Student: The target is a bacterial thioredoxin-dependent peroxiredoxin: MTNTTVDDRPVPLPPGTEAPEFQLPSTPDQMVSLAEFRGQPVILAFYPEDWSPVCSDQLALYQELLPEFKKFNAELVGISVDGIWSHLAFARDRNLHFPLLADFEPKGEVARTYQVYRATEGTSERALYVIDADGVVRWSYVSPVGINPGADGILRALESLVESGS

The starting minibinder is: DENYKYLTEADIKELEKVFSKFLEEYGINSEFPKEFLKEFLEEFRKNGLSYEEFLEAFFKFMEKFAEAR

Every structure and outcome here comes from comparing computed models, not from measurement.

What is your verdict on binder substitutions Glu25 to Asp and Tyr51 to Trp: help, hindrance or neither?

Tutor: A predicted help, so this mutant becomes the incumbent. Binder Trp51 keeps tyrosine's contacts with target Thr27, Pro28 and Leu88, leaves Trp85, and gains a hydrogen bond to Asp29. Binder Asp25 retains the salt bridge to target Arg94, but loses the target's own Trp51 and nears the like-charged Asp93. The new hydrogen bond may explain the gain, though neither substitution is tested alone.

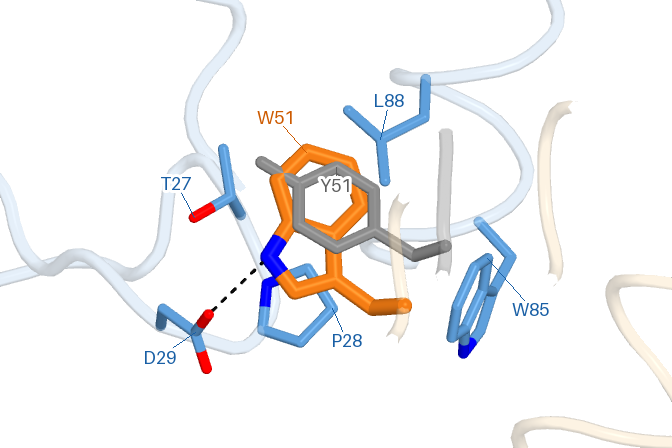
Binder Tyr51 to Trp beside target Thr27, Pro28, Asp29 and Leu88, with the old side chain gray, the new orange and target residues blue. Throughout, dashed lines are the polar contacts of just the one model drawn; only those that persist from model to model count as bonds in the text.

Student: Is complex formation favoured or disfavoured by Ala10 to Glu, Phe54 to Ser and Leu55 to Lys?

Tutor: Strongly disfavoured in the prediction. Binder Phe54 and Leu55 rest against target Trp85 and Leu88 respectively, while Ala10 has no stable partner. The mutant cannot be placed reliably, so lost hydrophobic packing is only a likely cause.

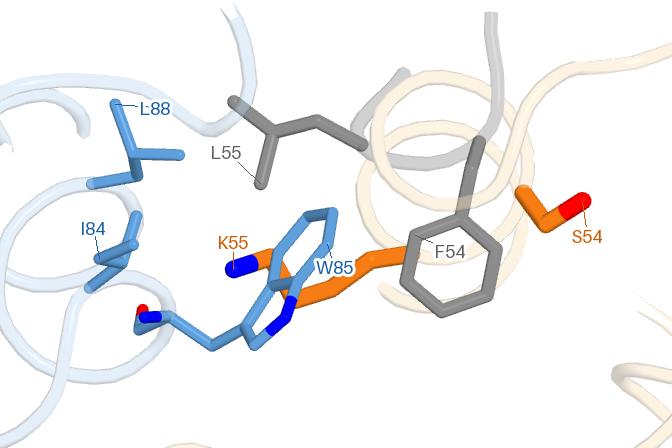
Binder Phe54 to Ser and Leu55 to Lys, overlaid on the incumbent's pose, near target Ile84, Trp85 and Leu88.

Student: True or false: Leu15 to Ile changes binding very little.

Tutor: False; predicted binding deteriorates. Both side chains touch target Trp85 from the binder's first helix, but binder Asp25 loses its salt bridge to target Arg94. Branching next to the backbone may shift how the helix sits.

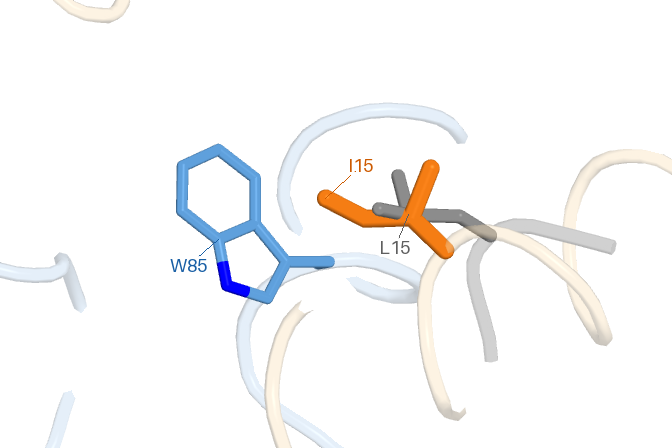
Binder Leu15 to Ile beside target Trp85.

Student: Does Glu14 to Asp reduce affinity?

Tutor: No, predicted affinity stays about level, and the incumbent stands. Both acids contact target Gly83 and Trp85. Aspartate adds hydrogen bonds to the backbone of target Ile84, Trp85 and Ser86, perhaps offset by binder Asp25 losing target Arg94.

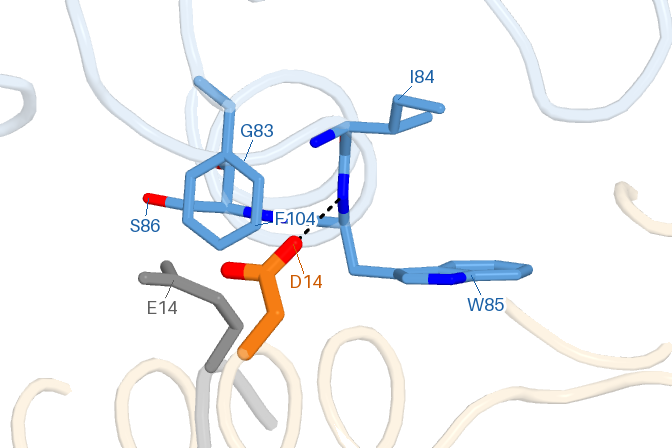
Binder Glu14 to Asp beside target Gly83, Ile84, Trp85 and Ser86.

Student: Is Leu15 to Val a help, a hindrance or neither?

Tutor: A large predicted hindrance. Leucine lies against target Trp85, whereas the mutant finds no dependable placement. Valine branches like isoleucine and is shorter, suggesting that both shape and reach matter here.

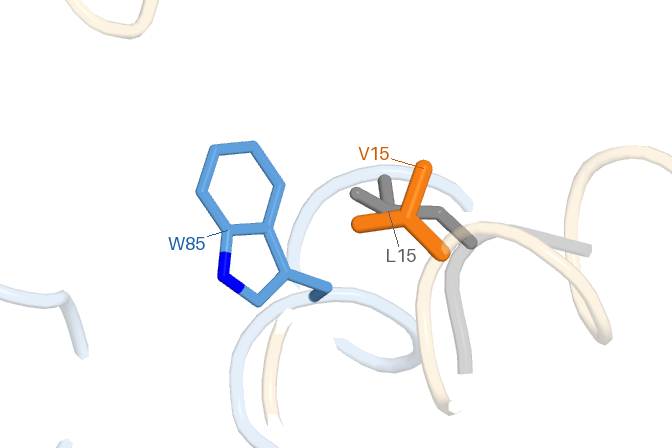
Binder Leu15 to Val beside target Trp85.

Student: Do Lys21 to Arg, Gly48 to Thr and Leu55 to Phe favour or disfavour the complex?

Tutor: They strongly favour it in the model, and all are carried forward. On the binder's third helix, Leu55 touches only target Leu88, while Phe55 spreads across Trp85, Leu88, Ala89 and Arg92. Binder Arg21 keeps lysine's contact with target Trp51 and adds salt bridges to Glu49 and Asp82. Binder loop position 48 makes no lasting contact either way. The ring and the arginine are plausible contributors, but their shares cannot be separated.

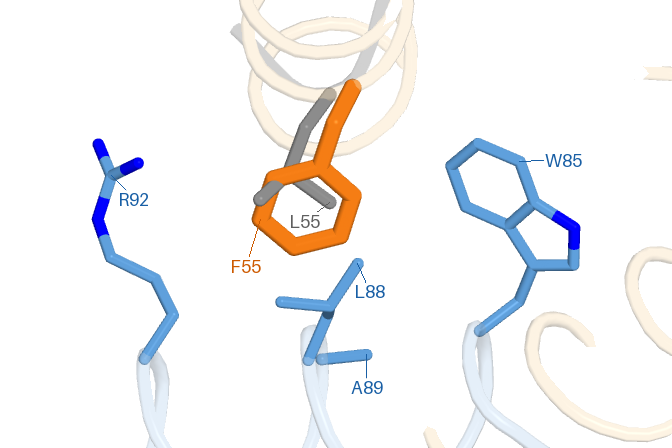
Binder Leu55 to Phe beside target Trp85, Leu88, Ala89 and Arg92.

Student: True or false: Tyr26 to Lys makes little difference to binding.

Tutor: False; modelled binding improves, giving a new incumbent. Tyrosine's hydrogen bond to target Asp93 becomes a salt bridge, which apparently outweighs bringing a positive charge near target Arg94.

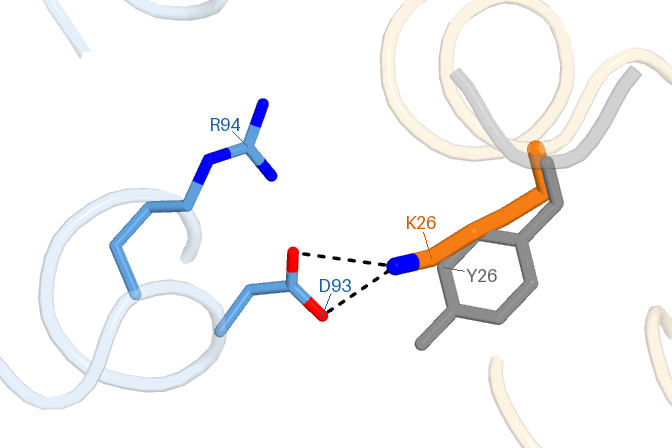
Binder Tyr26 to Lys beside target Asp93 and Arg94.

Student: Do Asp25 to Arg, Trp51 to Tyr and Phe55 to Val lower affinity?

Tutor: Yes, predicted affinity falls sharply. Binder position 25 switches its salt bridge from target Arg94 to Asp93. Binder Tyr51 gains target Trp85 but lacks the hydrogen bond to Asp29, and binder Val55 misses target Ala89. The first helix also loses some packing against target Trp51 and Trp85, so the damage may be spread across the interface.

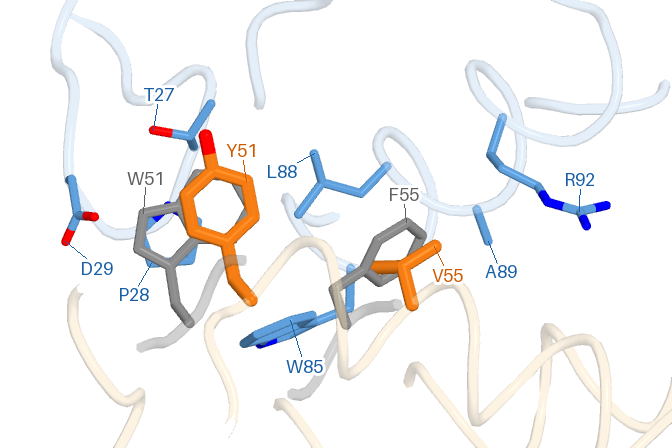
Binder Trp51 to Tyr and Phe55 to Val near target Asp29, Trp85, Leu88, Ala89 and Arg92.

Student: How do you judge Lys5 to Tyr, Glu14 to Asp and Glu67 to Ala: help, hindrance or neither?

Tutor: Neither, really, by prediction, so none is kept. Unlike lysine, binder Tyr5 reaches from its loop to target Pro28 and Trp85. Binder Asp14 still touches target Trp85 but gives up Gly83 and the backbone hydrogen bonds, possibly cancelling that gain. Binder position 67 stays uninvolved.

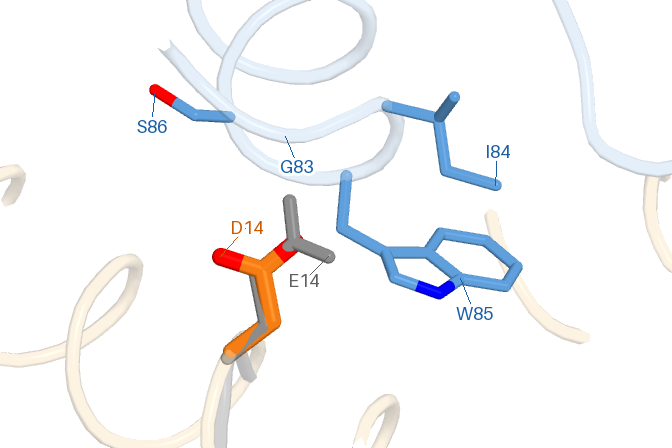
Binder Glu14 to Asp near target Gly83, Ile84, Trp85 and Ser86.

Student: Is association favoured or disfavoured by Glu14 to Val, Trp51 to Thr and Phe59 to Leu?

Tutor: Heavily disfavoured, as computed. No trustworthy arrangement emerges, so only the old contacts offer clues. Valine cannot make glutamate's hydrogen bonds to the target backbone, threonine lacks tryptophan's reach across target Asp29 and Leu88, and leucine offers less surface to target Ala89, Arg92 and Asp93. Any of these could matter.

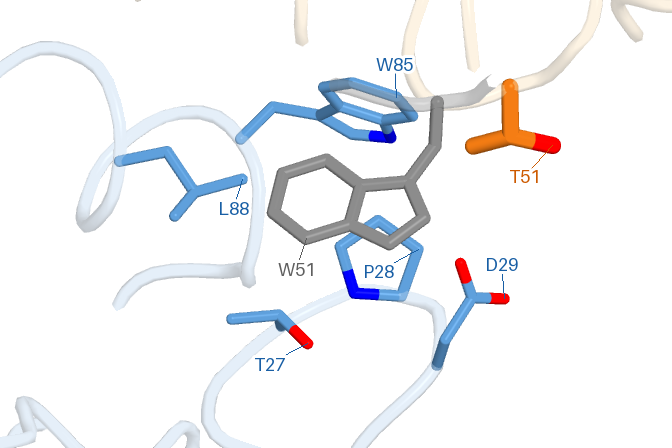
Binder Trp51 to Thr near target Thr27, Pro28, Asp29 and Leu88.

Student: True or false: Phe55 to Lys leaves binding much as it is.

Tutor: False; binding is predicted to weaken. Lysine keeps target Trp85 but loses Leu88, Ala89 and Arg92. Binder Glu63 gains a salt bridge to target Arg92, seemingly too little to replace the ring's packing.

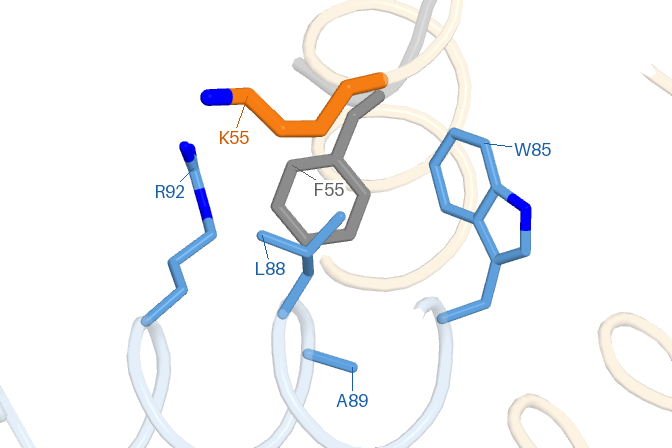
Binder Phe55 to Lys beside target Trp85, Leu88, Ala89 and Arg92.

Student: Does Phe55 to Tyr reduce affinity?

Tutor: Yes, computed affinity drops. Tyrosine still lies against target Trp85, Leu88 and Ala89, and even hydrogen-bonds to the backbone of Trp85 and Ala89, but loses Arg92. Burying a hydroxyl may cost more than those bonds repay.

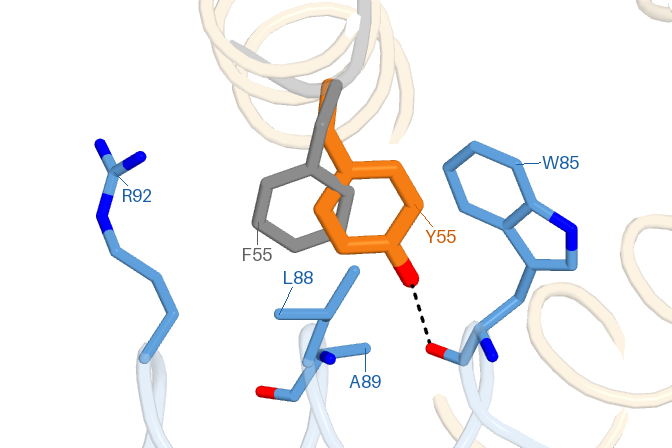
Binder Phe55 to Tyr beside target Trp85, Leu88, Ala89 and Arg92.

Student: What is your verdict on Leu7 to Arg, Glu14 to His and Asp25 to Glu?

Tutor: A major hindrance in the model. Binder position 7 lets go of target Trp85. Binder His14 keeps glutamate's packing without its backbone hydrogen bonds, and Glu25 stays against target Trp51 but loses Arg94. Binder Asp11 also loses its hydrogen bond to target Trp85. No single substitution can take the blame.

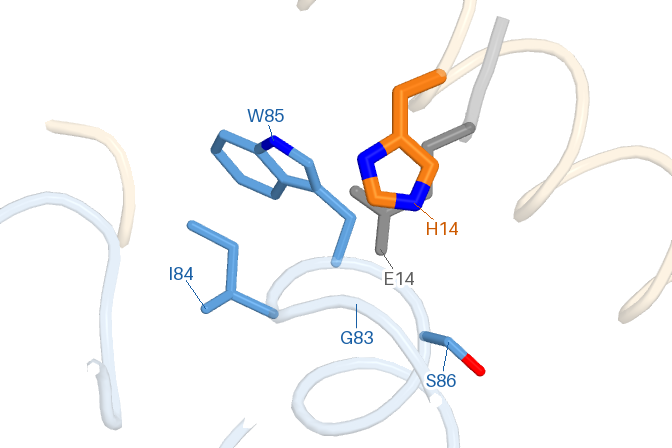
Binder Glu14 to His beside target Gly83, Ile84, Trp85 and Ser86.

Student: Does Phe55 to Arg favour or disfavour complex formation?

Tutor: It is predicted to disfavour it. Of the ring's partners, arginine retains only target Leu88. As with lysine, binder Glu63 pairs with target Arg92, yet a flexible, charged side chain seems ill suited to this largely nonpolar patch.

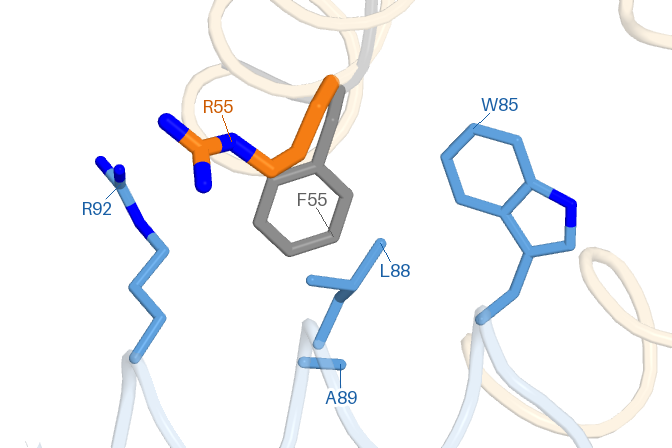
Binder Phe55 to Arg beside target Trp85, Leu88, Ala89 and Arg92.

Student: True or false: Glu14 to Leu, Phe55 to Ser and Phe59 to Asn hardly change binding.

Tutor: False; expected binding deteriorates greatly. The model cannot settle where this mutant sits. Presumably it suffers from losing the acid that bonds to the target backbone along with the rings covering the target helix from Trp85 to Asp93.

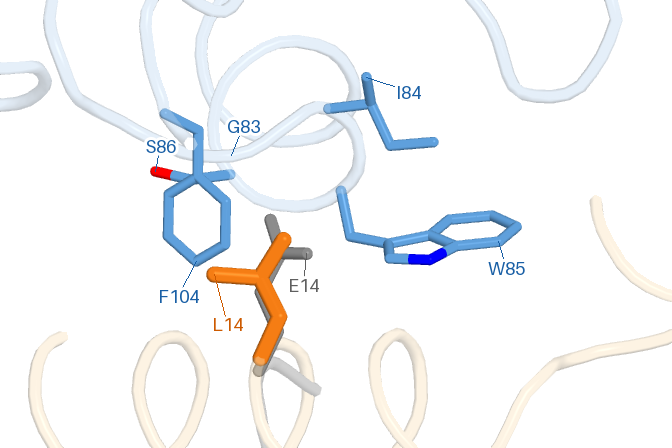
Binder Glu14 to Leu, overlaid on the incumbent's pose, near target Gly83, Ile84, Trp85 and Ser86.

Student: Do Lys5 to Tyr and Glu14 to Asp reduce affinity?

Tutor: No, modelled affinity is about the same, and the incumbent stays. Binder Tyr5 again gains target Pro28 and Trp85. Binder Asp14 loses target Gly83 and keeps backbone hydrogen bonding only to Trp85, so the changes may balance.

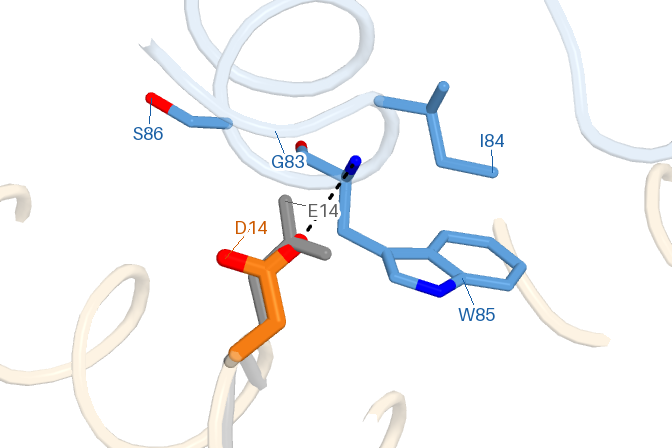
Binder Glu14 to Asp alongside target Gly83, Ile84, Trp85 and Ser86.

Student: Which design comes out best overall?

Tutor: The one carrying Lys21 to Arg, Glu25 to Asp, Tyr26 to Lys, Gly48 to Thr, Tyr51 to Trp and Leu55 to Phe. It has a confidently modelled interface and is predicted to bind far better than the start: DENYKYLTEADIKELEKVFSRFLEDKGINSEFPKEFLKEFLEEFRKNTLSWEEFFEAFFKFMEKFAEAR

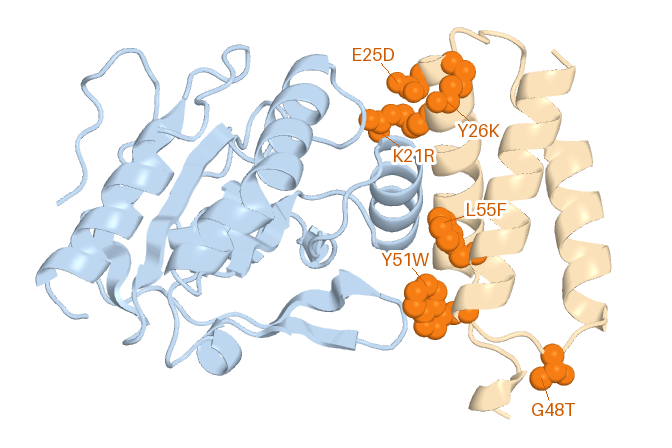
The final complex, with the target pale blue, the binder pale orange and side chains that differ from the start as orange spheres.

Student: What does this target want from a binder?

Tutor: The predictions favour a hydrophobic surround for target Trp85, supplied by binder Leu7, Leu15, Val18, Phe54 and Phe55, with a hydrogen bond from Asp11. Binder Phe55 and Phe59 cover the adjoining target helix, while binder Trp51 spans target Thr27, Pro28 and Leu88 and bonds to Asp29.

Around that core, they favour matched polar groups. Binder position 14 suits an acid, glutamate or aspartate, facing the backbone where the target helix begins, though other residues there appear only alongside further substitutions. Binder Lys26 pairs with target Asp93, and binder Asp25 with target Arg94. Binder Arg21 rests on target Trp51, but its polar partner is less certain, being the backbone of target Asp50 in the final model.

They argue against isoleucine or valine at binder position 15, a charge or hydroxyl at 55, and replacing several interface rings at once.